Our target is the regulatory protein RecX from Bifidobacterium, and our starting design is a helical minibinder of 68 residues.

Target sequence: MSADASDGETAETAHSASSASRRRDKGQRMGRRPRRGGFGTNGRVSGADGPQDPTDEDACREAALTLLDYASRSSGALAERLGLKGYDAEVIDIVVGRLTELGLIDDEAYAASAVRYCIARQMGRSGTLRELSRKGVGRQIASRAVAEADGRGEFVESAYELGRKVAARTRGLDMRKRRQRLWGAGSRKGHDPDLIRQVADELFVEGADDVDGMD

Starting design: MTRRERIERRTAAMIEAWNHFGPEEIKRDLAADPDDDDDDENSADAILIRAKSAEDAAEKLYALRERQ

Predicted structure:
């Protein structure tokens, strides 16, 4: 498949509130023996996009810092972008690990922000997990962030917000059609089916018109 | 929580996301949202898709939410 599918993310604007770098003396752990070419490519570097040396840790770090200037990123998303640029996985791991130690990458804070964003979009628990995975958040961190929001009742709140949104845009339809619309929206947004049924039972009672205000 | 408070919290979260993830990511995510009604050009999602900056989005979202 062509790499054109990945071009859409190159224009992202980064607004990290992270502080300036907090540089530490870094030990000289680097072995100067890059492994190249074991996997079917004879020359991995290319012109404007790729590094001339896929094992160049300094170049990889500069690329990572540039990407972080455009937007906050999870460690997984940053690693994927650096891999697409042509850097070796071992170098990427070193760079991403170091940036995490310095606090320039914080997957837990990223996940918490992403969960708030998903809830603002009326997404459910499973939909939010799916979205965090797409954003490159690791399974353990994503599960914790989602469980914390779930423990605060935020996915129930999200389901009722979805219900109110559907109610506002389906005025004039009979209650069976309004329930069908909410069911479809709830399924697409990854809500618990029992929770969506509960919301529908509360909002779309046969014989009632509009039991809730607008969003 | 009142209707106004719910709207304010949701609006603040969308503005935070605009600043945090960047406008292109936000626009892509919202444009792909299958449950948004395309007839409501004054919806929060429509405003965010058309916004030119975070300040522009915030002004429009808060003004819209104050008027019910």
């Amino acid at each position: 498949m062509s790499a054109d599918a990945s071009d859409g993310e190159t224009a992202e604007t980064a607004h990290s509130a992270s502080s300036a770098s907090r540089r530490r003396d870094k030990g000289q752990r680097m072995g100067r023996r890059p492994r190249r070419g074991g996997f079917g490519t004879n020359g991995r570097v290319s012109g404007a996009d790729g590094p001339q040396d896929p094992t160049d840790e300094d170049a990889c770090r500069e690329a990572a810092l540039t990407l972080l200037d455009y937007a906050s990123r999870s460690s997984g998303a940053l690693a994927e972008r650096l891999g697409l640029k042509g850097y070796d996985a071992e170098v990427i791991d070193i760079v991403v690990g170091r940036l995490t130690e310095l606090g320039l990458i914080d997957d837990e804070a990223y996940a918490a922000s992403a969960v708030r964003y998903c809830i603002a979009r009326q997404m459910g628990r499973s939909g939010t997990l799916r979205e965090l995975s797409r954003k490159g958040v690791g399974r353990q961190i994503a599960s914790r962030a989602v469980a914390e929001a779930d423990g605060r009742g935020e996915f129930v709140e999200s389901a009722y917000e979805l219900g109110r949104k559907v109610a506002a845009r389906t005025r004039g339809l009979d209650m069976r059609k309004r329930r069908q619309r909410l069911w479809g929206a709830g399924s697409r947004k990854g809500h618990d089916p029992d929770l969506i049924r509960q919301v529908a039972d509360e909002l779309f009672v046969e014989g009632a018109d509009d039991v809730d205000g607008m969003d | 929580m009142t209707r106004r408070e719910r709207i304010e919290r949701r609006t603040a979260a969308m503005i935070e996301a605009w600043n945090h993830f960047g406008p292109e990511e936000i626009k892509r995510d919202l444009a792909a949202d299958p449950d948004d009604d395309d007839d409501d050009e004054n919806s929060a999602d429509a405003i965010l898709i058309r916004a030119k900056s975070a300040e522009d989005a915030a002004e429009k979202l808060y003004a819209l939410r104050e008027r019910q």

Every structure here is computed, and every change in binding reflects a model's assessment of the interface, not a measurement.

The binder's first two helices gather around the target's Y117, touching it with M14, A17, F21, I26 and D29. Arginines in helix 1 face the target's E157 and E161, while an acidic loop after helix 2 meets its K165, R169 and K189. We compare each new design with the incumbent, the best so far.

## Design 1: A13->E

We begin with A13 in helix 1, which only grazes the target's R116 and A120. Under A13->E, the interface is predicted to become weaker.

The glutamate forms a salt bridge with R116, but the binder shifts, and its loop loses contacts with the target's R188 and R169. The new charge pair may not repay that disturbance, and we keep alanine.

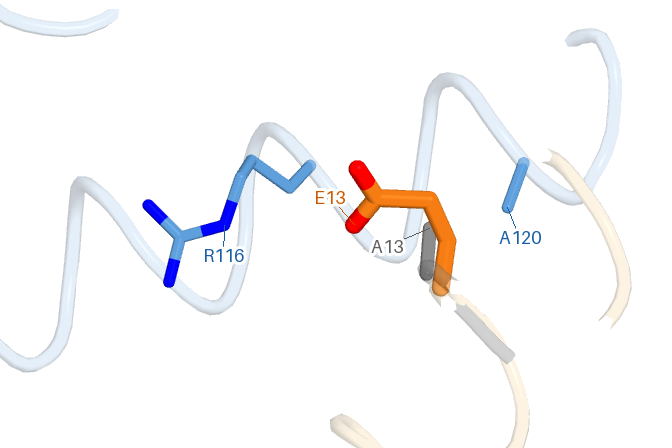
A13->E beside the target's R116 and A120, with the old side chain gray, the new one orange and target residues blue. The close-ups each come from a single predicted structure, whose polar contacts are dashed; the text counts only contacts that most of the models share.

## Design 2: D29->T

D29, in helix 2, hydrogen-bonds to the target's Y117 and forms salt bridges with R121, R134 and K135, close to the like-charged E131. In silico, D29->T should leave affinity about the same.

Threonine gives up the salt bridges but keeps the hydrogen bond and rests against Y117 and R121. Perhaps that, with relief from E131, offsets the loss. The incumbent stands.

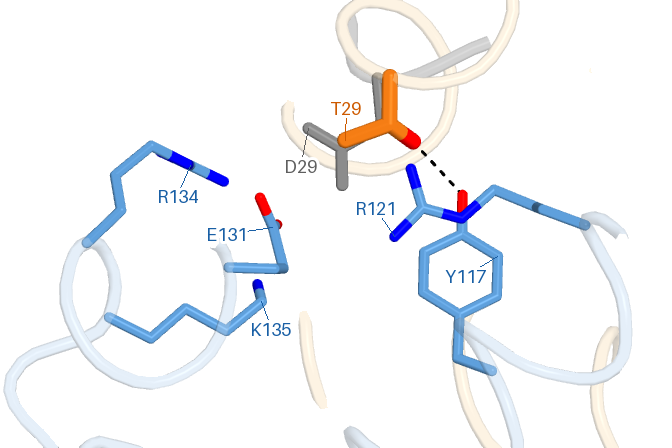
D29->T among the target's Y117, R121, E131, R134 and K135.

## Design 3: A17->N

Back in helix 1, A17 lies against the target's Y117. Here we model A17->N, and it appears to impair binding severely.

The model cannot place this binder reliably, so we have no contacts to read. Plausibly, asparagine is too large for the space. Alanine stays.

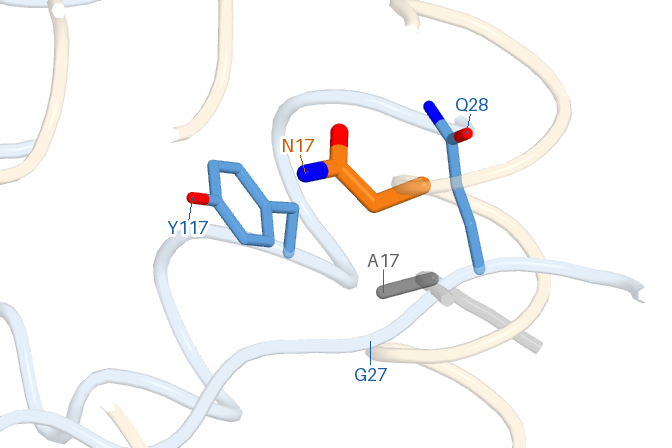
A17->N with the target's G27, Q28 and Y117.

## Design 4: E25->D

E25, in helix 2, forms a salt bridge with the target's K135. Relative to the incumbent, E25->D is predicted to disfavor complex formation.

The aspartate finds no lasting partner. It has the same charge but is one methylene shorter, and probably cannot reach the lysine. We keep glutamate.

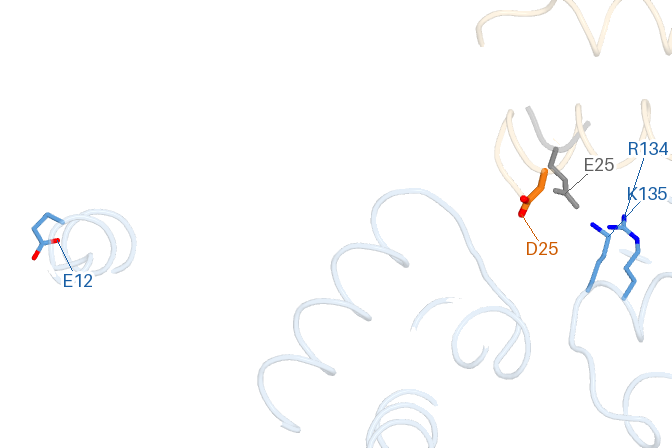
E25->D with the target's E12, R134 and K135.

## Design 5: D33->E

In the loop, D33 pairs with the target's K189. D33->E leaves the binder's predicted hold about as it was.

The salt bridge survives, though a few contacts elsewhere drop away. A flexible lysine can presumably meet either acid. The incumbent is unchanged.

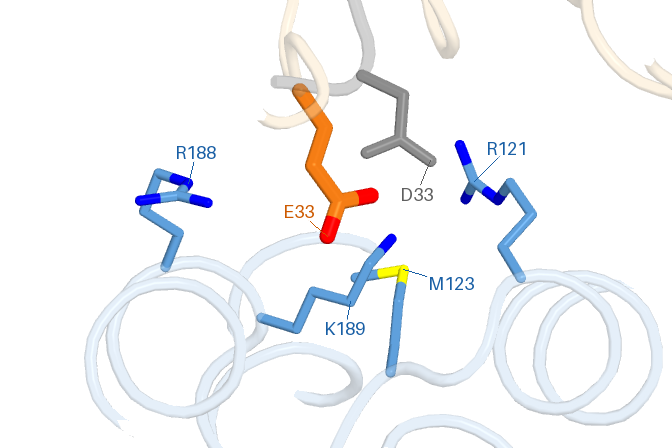
D33->E with the target's R121, M123, R188 and K189.

## Design 6: A17->L

We return to A17, against the target's Y117, with a hydrophobic replacement. Introduced into this binder, A17->L is a large setback for predicted binding.

Again no dependable pose emerges. Since polar and nonpolar replacements fare alike, size is the likelier problem, and alanine remains.

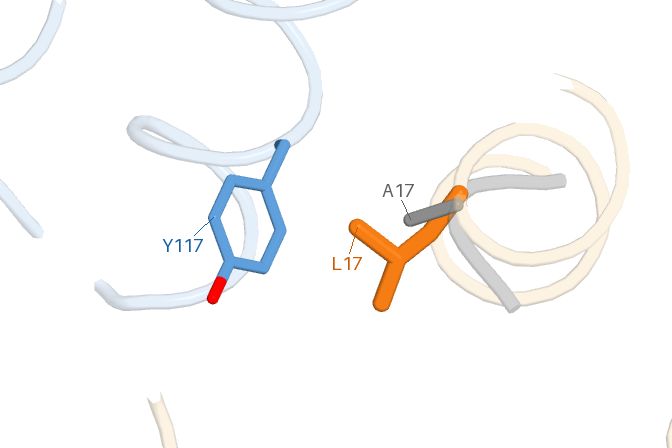
A17->L beside the target's Y117.

## Design 7: D29->E

Recall that D29 sits between the target's Y117 and the basic R121, R134 and K135. Under D29->E, the interface is expected to become stronger.

Glutamate keeps the Y117 hydrogen bond and the bridges to R134 and K135. R121 now pairs with the binder's D36, and both D35 and D36 gain backbone hydrogen bonds with the target's K165. Since neutral threonine matched aspartate, the benefit may come from reach and the rearranged loop more than from charge alone. This design becomes the incumbent.

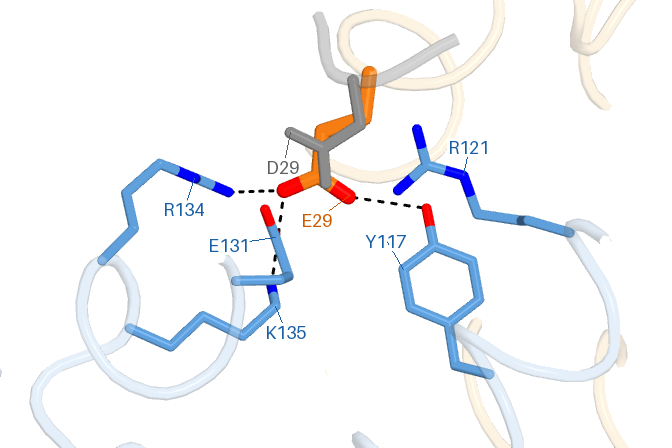
D29->E among the target's Y117, R121, E131, R134 and K135.

## Design 8: D36->W

The loop's D36 now bridges to the target's R121 and K189, besides its backbone bond with K165. In silico, D36->W should not appreciably alter affinity.

Tryptophan merely brushes K165 and R169. However, the binder's E29 picks up R121 and its D35 settles against K189, so neighbors may be compensating. We keep aspartate.

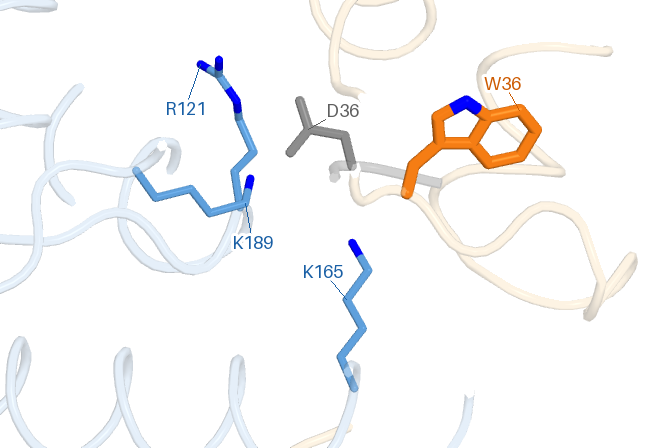
D36->W with the target's R121, K165 and K189.

## Design 9: D35->F

Next door, D35 has a backbone hydrogen bond with the target's K165, rests on A185 and pairs with R188. We model D35->F, and it appears to impair binding greatly.

The ring lies against K165, V166 and A185, but the salt bridge is gone. Farther away, the binder loses M14's packing and E29's hydrogen bond on Y117, and L30's contact with R121. A local hydrophobic gain seems to cost the central fit, and D35 stays.

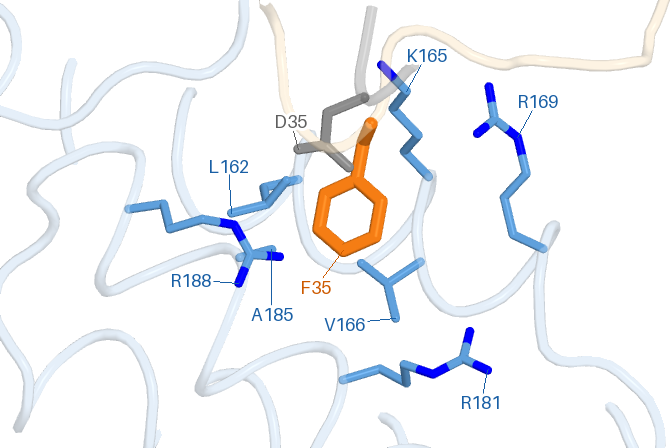
D35->F with the target's L162, K165, V166, R169, R181, A185 and R188.

## Design 10: F21->L

F21, in helix 1, nestles among the target's Y110, S113, A114 and Y117. Against the incumbent, F21->L is predicted to strongly disfavor complex formation.

The pose becomes uncertain. Leucine is hydrophobic too, but probably cannot fill this site as a broad, flat ring does. We keep phenylalanine.

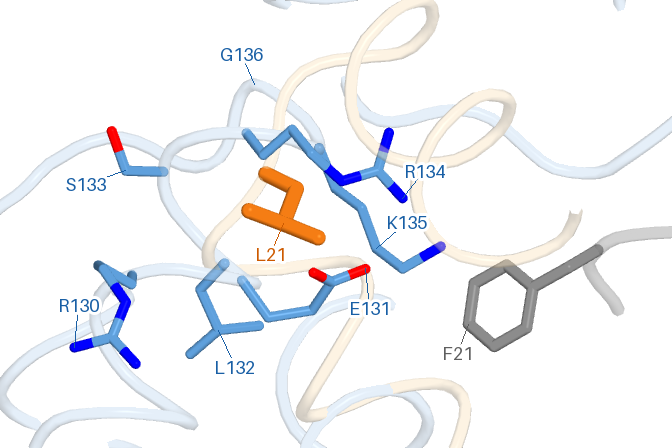
F21->L, with the variant laid onto the earlier design's pose and the target's R130 through G136 drawn.

## Design 11: D35->N

Now we exchange D35, the partner of the target's R188, for its amide. D35->N leaves the binder's modeled hold much looser.

No trustworthy pose is found. Asparagine nearly preserves the shape, so together with phenylalanine this suggests that the negative charge matters. The incumbent stands.

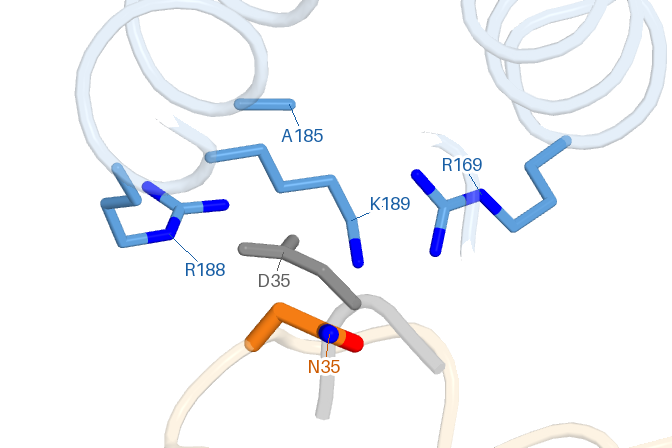
D35->N with the target's R169, A185, R188 and K189.

## Design 12: D36->N

We make the same exchange at D36, which pairs with the target's R121 and K189. In this binder, D36->N is a roughly neutral change for predicted binding.

Asparagine makes a backbone hydrogen bond with R169, while the binder's E29 and D35 again take up R121 and K189. The charge here looks dispensable, but with no gain we retain D36.

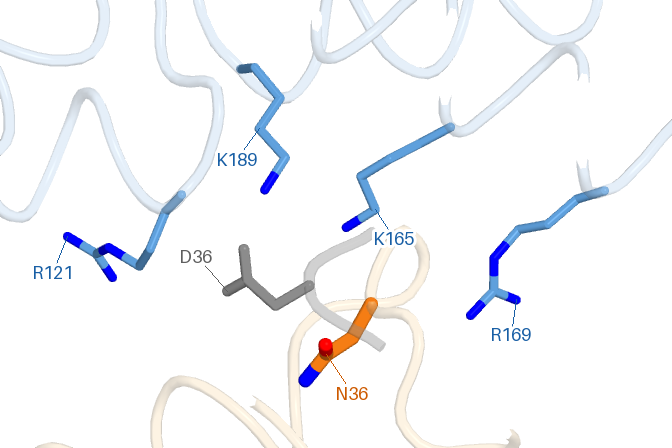
D36->N with the target's R121, K165, R169 and K189.

## Design 13: D45->P

In the incumbent, D45 of helix 3 only skims the target's A120, Q122 and K165. Under D45->P, the interface is predicted to become stronger.

Proline makes no persistent target contact. The binder's D39 gains a salt bridge with R169, while D35 and D36 each lose some contact. Proline restricts the backbone and might help position the preceding loop, though the contacts alone do not explain the gain. We carry P45 forward with E29.

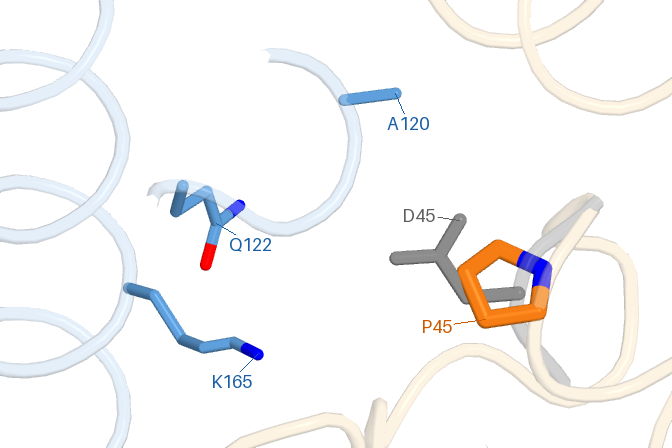
D45->P with the target's A120, Q122 and K165.

## Design 14: R6->T

R6, in helix 1, pairs with the target's E161 but also presses against the like-charged R164. In silico, R6->T should raise affinity.

Threonine rests on E161, the binder shifts, and its R3 takes over the salt bridge. R3 also inherits the closeness to R164, so the smaller side chain probably helps by letting the helix reseat, more than by removing repulsion. T6 joins the incumbent.

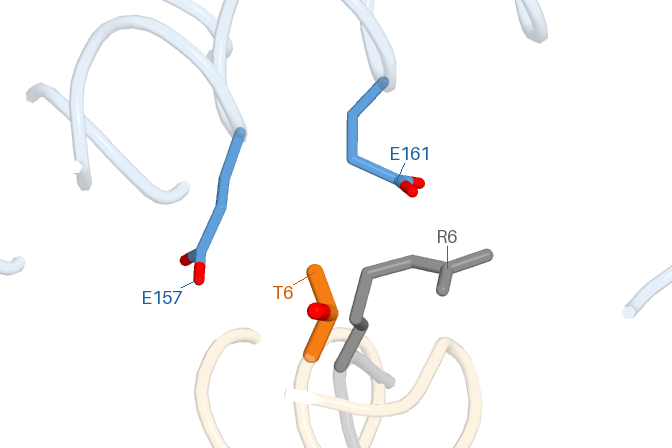
R6->T beside the target's E157 and E161, with the old binder laid onto the new pose.

## Design 15: D36->E

In this incumbent, D36 still bridges to the target's R121 and K189. We model D36->E, and it appears to impair binding sharply.

Glutamate keeps K189 but trades R121 for K165. The pose moves, and the binder's P34, D37 and D39 lose their bonds with R169 or K165. Tryptophan and asparagine were tolerated in an earlier background, so bulk alone is an unlikely cause. A longer acid may pull the loop out of register. We keep D36.

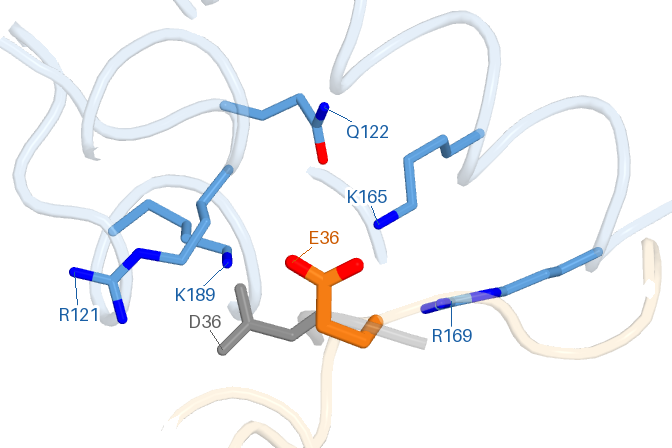
D36->E with the target's R121, Q122, K165, R169 and K189.

## What this target wants

The best design carries D29->E, D45->P and R6->T. Its modeled interface is confident, and its predicted binding is far better than at the start.

Final design: MTRRETIERRTAAMIEAWNHFGPEEIKRELAADPDDDDDDENSAPAILIRAKSAEDAAEKLYALRERQ

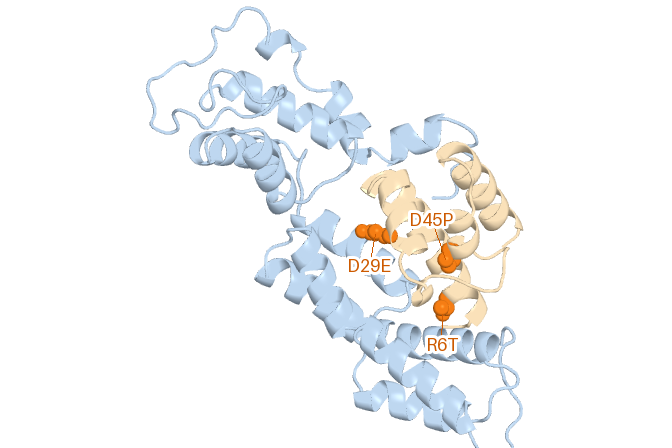
The whole final complex, with the target pale blue, the binder pale orange and the side chains that differ from the start as orange spheres.

The predictions favor a close fit around the target's Y117, with a small alanine at binder position 17 and an aromatic ring at 21. M14 and I26 complete that patch, though neither was varied. Beside it, they favor the reach of glutamate at 25 and 29, toward the target's R134 and K135.

In the binder's loop, they favor aspartate at 35, facing the target's R188, while 33 accepts either acid and 36 can do without charge. At the edges, they prefer a compact threonine at 6 and proline at 45.

They argue against enlarging A17, shrinking F21, shortening E25, neutralizing D35, or placing glutamate at 13 or 36. In these models, a new salt bridge can come at the expense of the surrounding interface.